# Nanobody binding to acyl-coenzyme A thioesterase THEM4

This site on the acyl-coenzyme A thioesterase THEM4 from Mycobacteriales asks a binder to satisfy several kinds of chemistry at once. A helix presents leucines beside a histidine and a glutamate, while the neighbouring N-terminal strands and loops offer backbone groups and more charged side chains. A binder has to cover the nonpolar surface without leaving these polar groups short of partners.

Target sequence: MAETLRDDGVVFSELSCPRKDEGGRNVAHGGWTAGVLDELVGHTLLLRGEFAVTGTLTVVFHKPVPVEVPLIAETHVLRREGRRVFVSAELRLAETRTILASAEATMVKRPEDHFDRHDKWLAEELKRPAD

Starting nanobody (VHH) sequence: QVQLVESGGGLVQPGGSLRLSCVASGFSSSDTFDNWFRQAPGKEREFVAGVFSSDGRTYYADSVKGRFTVSRDDAKNTVYLQMNSLKPEDTGVYYCKRIRESSGASLWGQGTQVTVSS

Predicted structure:
Amino acid sequence: MAETLRDDGVVFSELSCPRKDEGGRNVAHGGWTAGVLDELVGHTLLLRGEFAVTGTLTVVFHKPVPVEVPLIAETHVLRREGRRVFVSAELRLAETRTILASAEATMVKRPEDHFDRHDKWLAEELKRPAD
Amino acid sequence: QVQLVESGGGLVQPGGSLRLSCVASGFSSSDTFDNWFRQAPGKEREFVAGVFSSDGRTYYADSVKGRFTVSRDDAKNTVYLQMNSLKPEDTGVYYCKRIRESSGASLWGQGTQVTVSS
């Protein structure tokens, strides 16, 4: 998969669903589609040097997503409100640009040591006596 | 020592080439996203190119696509940026950044100057 960050802030990606992620006959599993859209939403901020975690993700399945067929995806920032960044994503057939699935997400910007803090918290939490 | 060190910058004429290196120490390449950014005087830092360790996927800014190539050498814990057909607008300080995807831990390099001028 190759991705491009355009000057207008749109992230463009080329991909395909591998056969192993088939759900129904020749159709991508819905979990694969949702996972790809979540990943691409996160990449929209990573390419700007920003670390954020997904707060919400809403996926709309418009048409079956075929396996082993060239797809394109486009993501962009809708708006920003403090630490929250609203991002949209669309997954399309590469040849016809027919929309197959879409997503809207709220991303929450976090300090770059976010998971280090989680690891420390979890280690301490697991030492607590059981209730 | 945990660090990223860039090298390979310099002065080059328009149309020339440079290859930047980013050598990591104390921060493995496992499950990382490695980026190149640049910053021209008076401008904001902008994304140039990046690569994932997990599957080798690459990303490019529109302004450099087709001219720059990002790559990795995991044996040397090094990330490269091959810059061809350089233009004056490519001038700036180039920084590498590595983010571990599983933890969000990250590190910046100190930067290396690239100047494209006749």

Every structure and outcome here comes from computation, not from an assay. Residues are numbered sequentially along each chain rather than by an antibody scheme.

In the starting nanobody, F33 of CDR1 lies against target L46 and L47. In CDR2, F52 and Y59 meet target H43, and R57 forms a salt bridge with target E39. Framework residues Y60 and D62 make backbone hydrogen bonds to the target's N-terminal segment, and CDR3 reaches target L46 and G49. Each candidate is built from and compared with the working design, the best design up to that point.

1. Relative to the starting design, T58N is predicted to make the interaction with the target neither stronger nor weaker. This CDR2 position hydrogen-bonds to target E3 backbone to backbone, and asparagine keeps the bond. A contact made through the main chain plausibly tolerates either small polar side chain. The working design is unchanged.

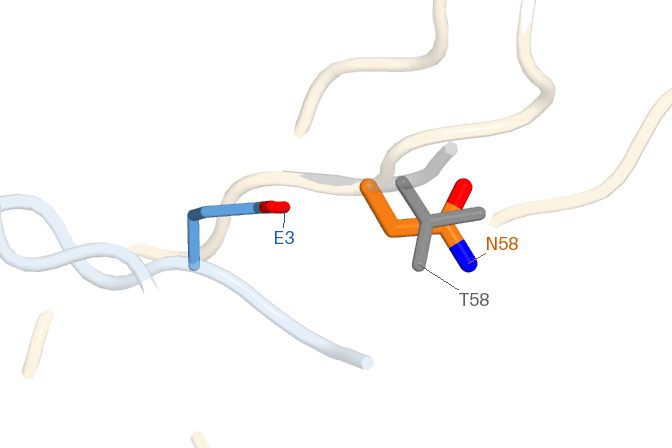
T58N beside target E3, with the old side chain in gray, the new one in orange and the target in blue. Dashes in these pictures mark polar contacts in a single prediction; the text goes by what most predictions agree on, which may be fewer bonds.

2. Modelling suggests that, upon Y59E, the binder loses affinity for the target. The CDR2 tyrosine hydrogen-bonds to target E3 and H43 and rests against both, as well as target L47. With glutamate, the binder cannot be placed reliably. Removing the ring and bringing a negative charge toward target E3 are both likely costs, and Y59 stays.

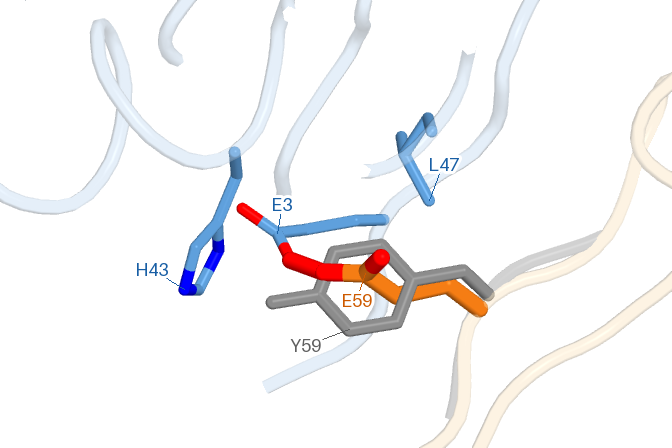
Y59E with target E3, H43 and L47.

3. What is modelled in this case is S103Y, and it appears to impair binding. The CDR3 serine only grazes target F115. Tyrosine could in principle pair with that ring, but the variant has no dependable pose, so any explanation, such as excess bulk, is a guess. The edit is dropped.

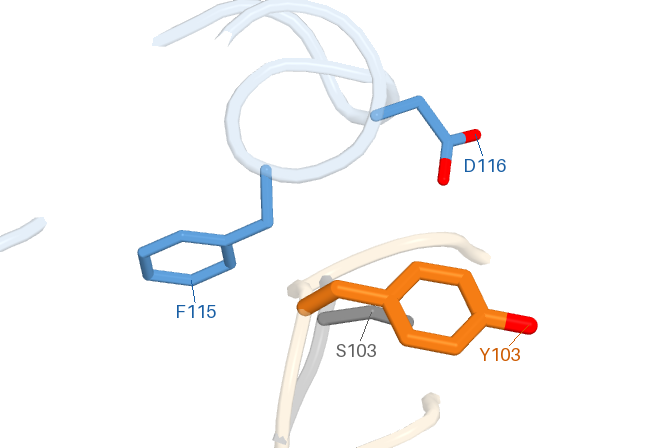
S103Y laid onto the earlier design's pose, with target F115 and D116.

4. F52E/S103D seems to enhance predicted affinity. In CDR2, F52 rests on target H43, whereas E52 hydrogen-bonds to it, despite lying near the like charge of target E39. In CDR3, D103 sits against target F115 more fully than serine does. Elsewhere, binder I99 gains contact with target F51, and binder Y59 loses its hydrogen bond to target E3. A polar partner for the histidine or a closer CDR3 fit could explain the gain, but neither edit is isolated. Both enter the working design.

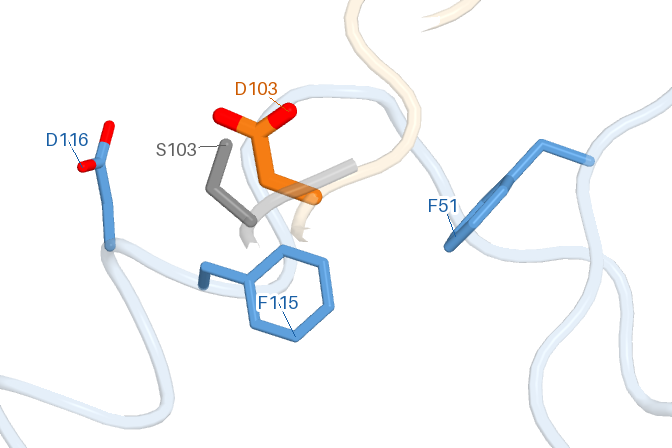
S103D with target F51, F115 and D116.

5. Under the Y59V/G104R variant, interaction with the target is expected to be strongly disfavoured. Y59 lies against target E3 and L47 and hydrogen-bonds to target H43, while G104 in CDR3 just brushes target F51. The variant cannot be positioned with confidence. Valine lacks the reach and hydroxyl of tyrosine, and arginine adds bulk and charge where there is no side chain, so either could be responsible. Neither is kept.

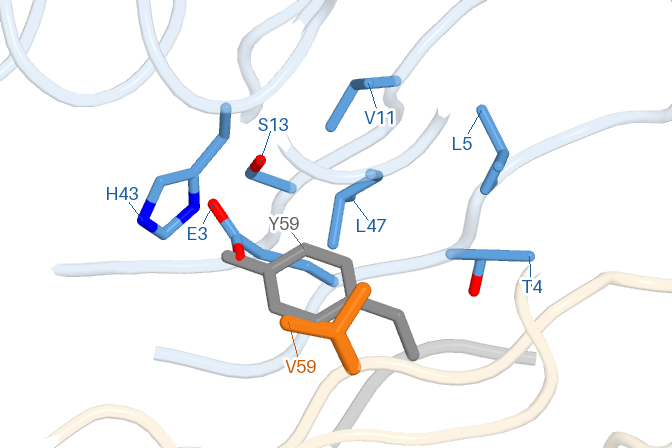
Y59V among target residues including E3, V11, S13, H43 and L47.

6. Relative to the working design, R57T/G104W makes the predicted interaction much weaker. R57 in CDR2 now forms salt bridges with target E3 and E39, which a short, neutral threonine cannot replace. Tryptophan may also crowd the spot where G104 lightly touches target F51. No reliable pose emerges, and the two effects cannot be separated. Both edits are discarded.

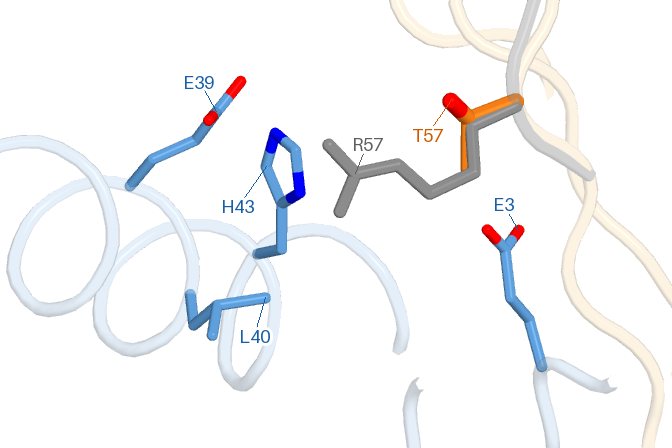
R57T laid onto the earlier design's pose, with target E3, E39, L40 and H43.

7. Modelling suggests that, upon E101L, the binder gains affinity. The CDR3 glutamate makes only marginal contact with target L46 and F51, whereas leucine settles against target L46. A nonpolar side chain probably suits these neighbours better than a carboxylate, which is costly to pull out of water. E101L is carried forward.

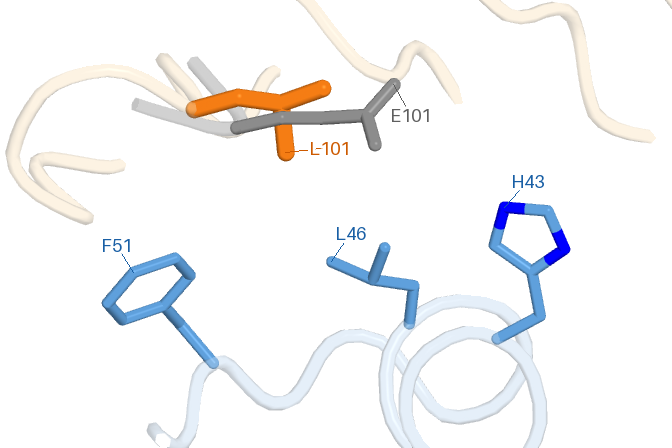
E101L with target H43, L46 and F51.

8. The edit modelled here is F33V, and it appears to impair binding severely. The CDR1 phenylalanine covers target L46 and L47, but valine scarcely reaches the first and loses the second. Both side chains are hydrophobic, so the loss likely reflects size and shape: valine is too short to span this face of the helix. F33 stays.

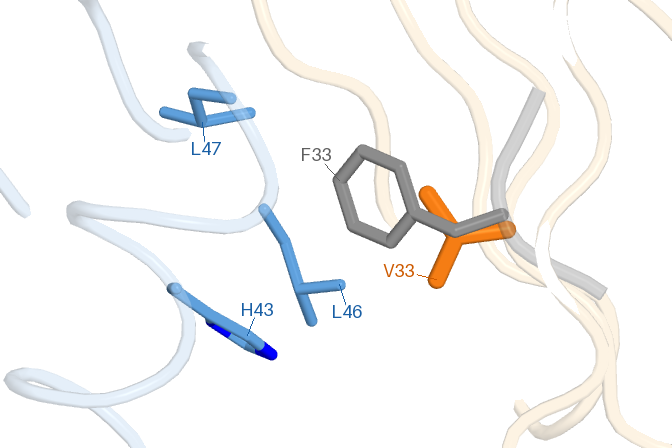
F33V with target H43, L46 and L47.

9. T58N, made on the current working design, seems to enhance predicted affinity greatly. Both threonine and asparagine now only skim target E3, and the changes lie elsewhere. Binder F33 gains contact with target H43, and binder Y59 with target V11. Binder R57 gives up its salt bridge with target E39 and hydrogen-bonds to the backbone of target E14. Asparagine may let CDR2 seat differently, though its own contacts do not show how. The same edit is neutral in candidate 1, so its effect evidently depends on the edits adopted since. T58N joins the working design.

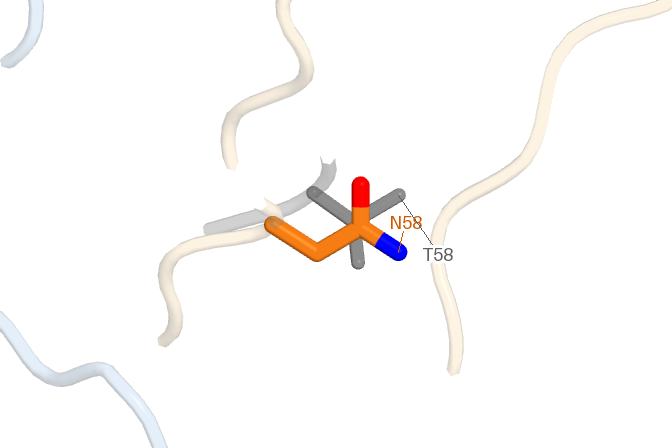
T58N, with no target residue close enough to be drawn.

10. Under the R57Y variant, interaction with the target is predicted to be heavily disfavoured. Arginine lies along target E3 and L40, forms a salt bridge with that glutamate and hydrogen-bonds to the backbone of target E14. Tyrosine meets only target M1. Binder F33 also loses its packing against target H43, binder E52 its hydrogen bond to that histidine, and binder Y59 its contact with target V11. A neutral ring seems unable to anchor the loop in this acidic region, so R57 is retained.

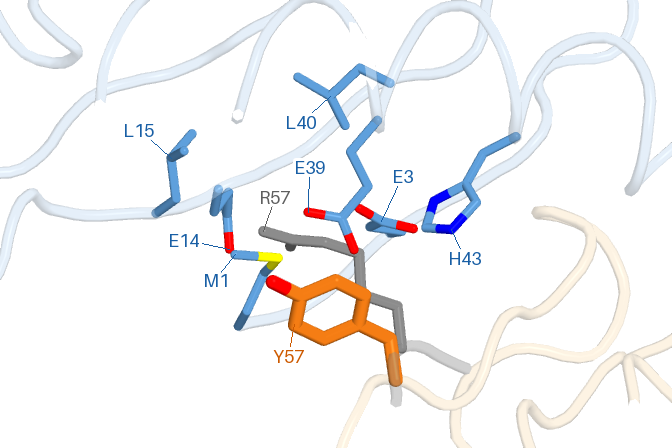
R57Y among target residues including M1, E3, E14 and L40.

11. Compared with the working design, N58L makes the computed interaction far weaker. Leucine, like asparagine, hardly touches the target, grazing only its M1 and E3. Yet the changes of candidate 9 reverse: binder R57 returns from the target's E14 backbone to its E39, and binder F33 and Y59 lose target H43 and V11, respectively. This supports an indirect role for asparagine in arranging its neighbours, and N58 remains.

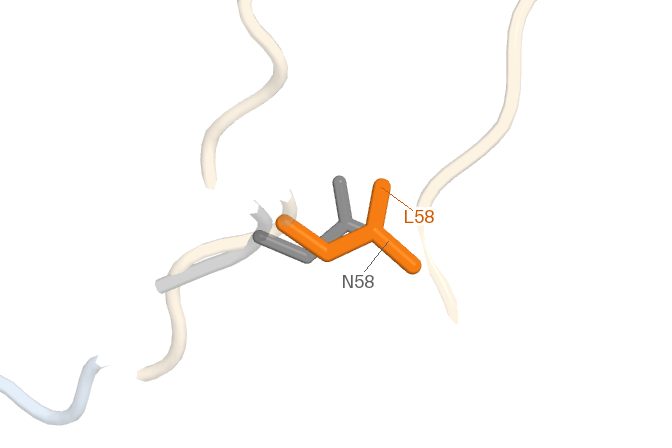
N58L, with no target residue near enough to be shown.

12. Modelling suggests that, upon F33Y, the binder loses a great deal of affinity. The ring still covers target L46 and L47 but no longer meets target H43. Binder N35 loses its hydrogen bond to the backbone of target L46, and binder R57 trades its bonds to target E3 and E14 for a salt bridge with target E39. The added hydroxyl may be hard to accommodate without shifting the interface. The edit is not kept.

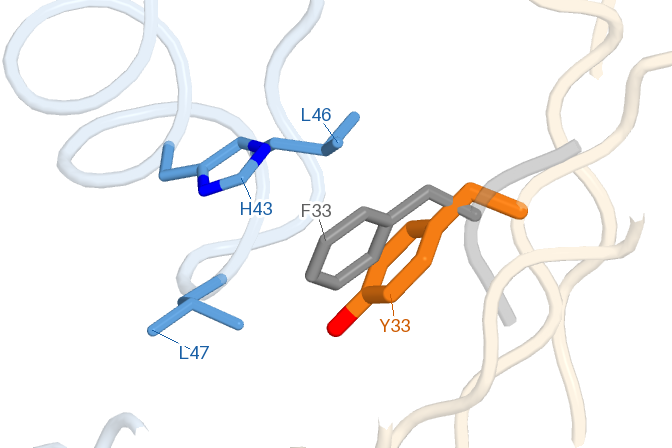
F33Y with target H43, L46 and L47.

13. What is modelled here is R57P, and it appears to impair binding sharply. Proline loses the arginine's contacts with target E3, E14 and L40 and merely brushes target M1. Binder Y59 loses target V11, and binder D62 parts from target D7, shedding a hydrogen bond to its backbone along with a like-charge approach. Proline has neither charge nor reach, and its rigid ring may also distort CDR2. The working design stands.

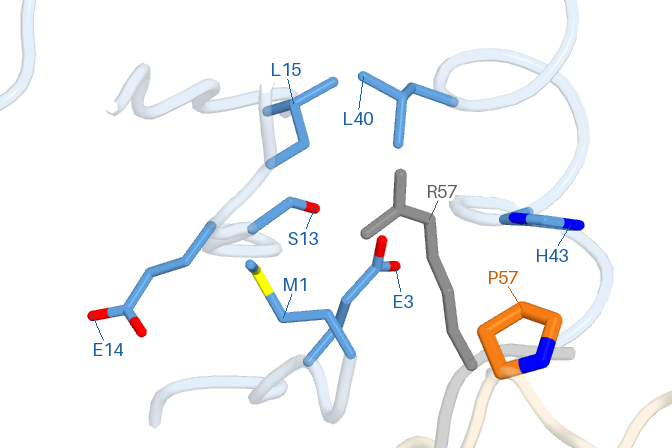
R57P among target residues including M1, E3, E14 and L40.

14. F33W seems to leave predicted affinity about intact. Tryptophan covers target H43, L46 and L47 as phenylalanine does, although binder E52 loses its hydrogen bond to the histidine. Since a larger ring fits, the trouble with tyrosine is more likely the placement of its hydroxyl than bulk alone. With no clear gain, the working design keeps F33.

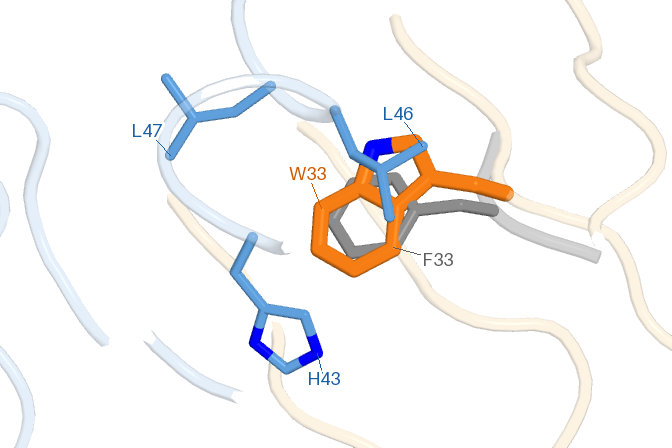
F33W with target H43, L46 and L47.

15. With R57K, interaction with the target is expected to be strongly disfavoured. Lysine forms a salt bridge with target E39 in place of arginine's contacts with target E3, E14 and L40. Binder Y59 loses target V11, and binder D62 loses its hydrogen bond to the backbone of target D7. Positive charge alone is apparently insufficient, perhaps because arginine's broad guanidinium group can engage a carboxylate and a backbone carbonyl together. R57 stays.

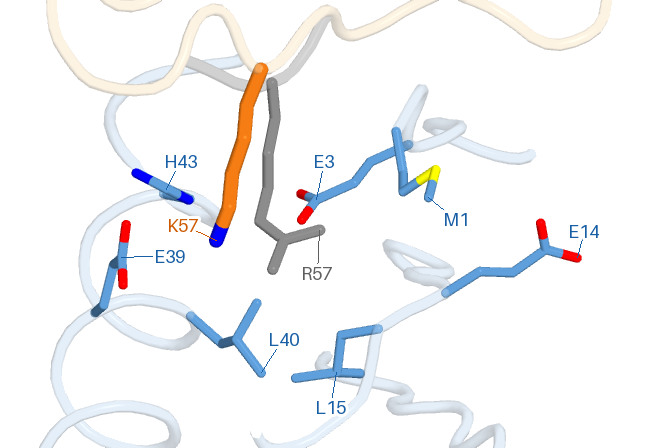
R57K among target residues including E3, E14, E39 and L40.

16. Relative to the working design, G104E is predicted to make the interaction much weaker. The CDR3 glycine has only a glancing contact with target F51, and the variant gives no trustworthy pose, so contacts do not explain the loss. The loop may need glycine's backbone freedom, or may have no room for a side chain. G104 is retained.

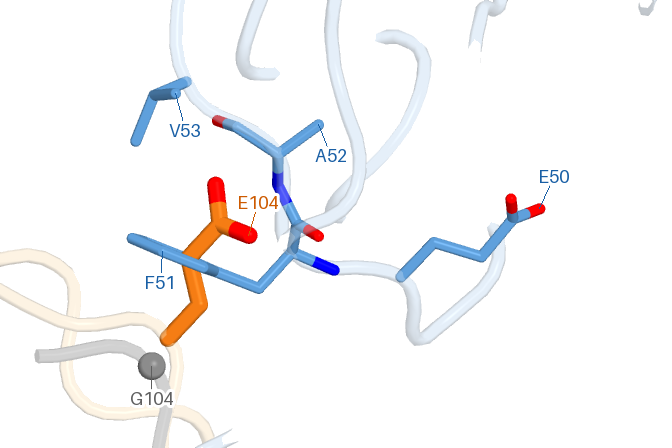
G104E laid onto the earlier design's pose, with target E50, F51, A52 and V53.

17. Modelling suggests that, upon S54R/N58L, the binder loses affinity. Position 54 in CDR2 has no persistent target contact as either residue. L58 makes a backbone hydrogen bond with target E3, but binder R57 again exchanges the target's E14 backbone for its E39, while binder Y59 and D62 lose target V11 and R6, respectively. The pattern resembles N58L alone, which points to that edit, although the contacts do not establish why the loss is milder here. Neither edit is adopted.

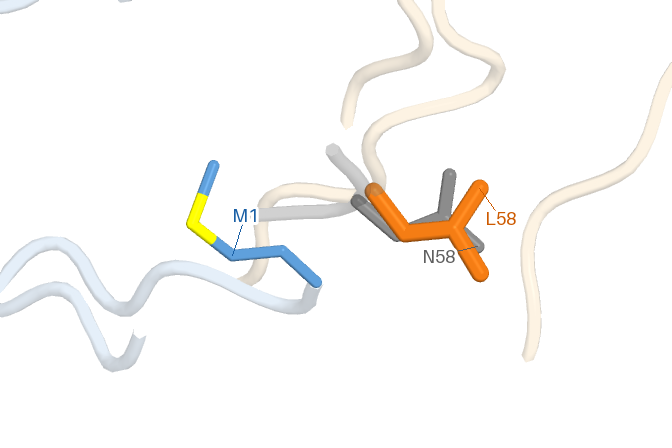
N58L with target M1.

The best design overall is F52E/T58N/E101L/S103D. It is predicted to bind far better than the starting nanobody, and its interface is modelled with confidence.

Final sequence: QVQLVESGGGLVQPGGSLRLSCVASGFSSSDTFDNWFRQAPGKEREFVAGVESSDGRNYYADSVKGRFTVSRDDAKNTVYLQMNSLKPEDTGVYYCKRIRLSDGASLWGQGTQVTVSS

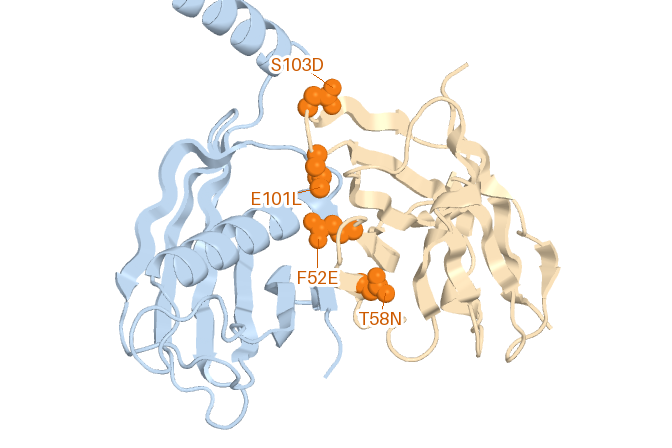
The whole final complex, with the target in pale blue, the binder in pale orange and the side chains that differ from the start as orange spheres.

The predictions favour a binder that covers the target's helix with nonpolar side chains. Binder position 33 needs an aromatic ring, phenylalanine or tryptophan, across target H43, L46 and L47, with binder I99 and L101 extending the cover around target L46. Binder Y59 links the helix to target V11 and S13 through packing and hydrogen bonding. The binder's unedited framework adds F37 and F47 near the helix end, and backbone bonds from Y60 and D62 along the target's N-terminal segment.

On the polar side, the predictions favour binder R57, reaching target E3 and the backbone of target E14, supported by binder N58 once the other retained edits are present. Binder E52 and D103, facing target H43 and F115, are favoured as a pair. The binder edits to avoid are valine or tyrosine at 33, replacement of R57 even by lysine, leucine at 58, loss of the ring at 59, tyrosine at 103, and glutamate or probably any large side chain at 104.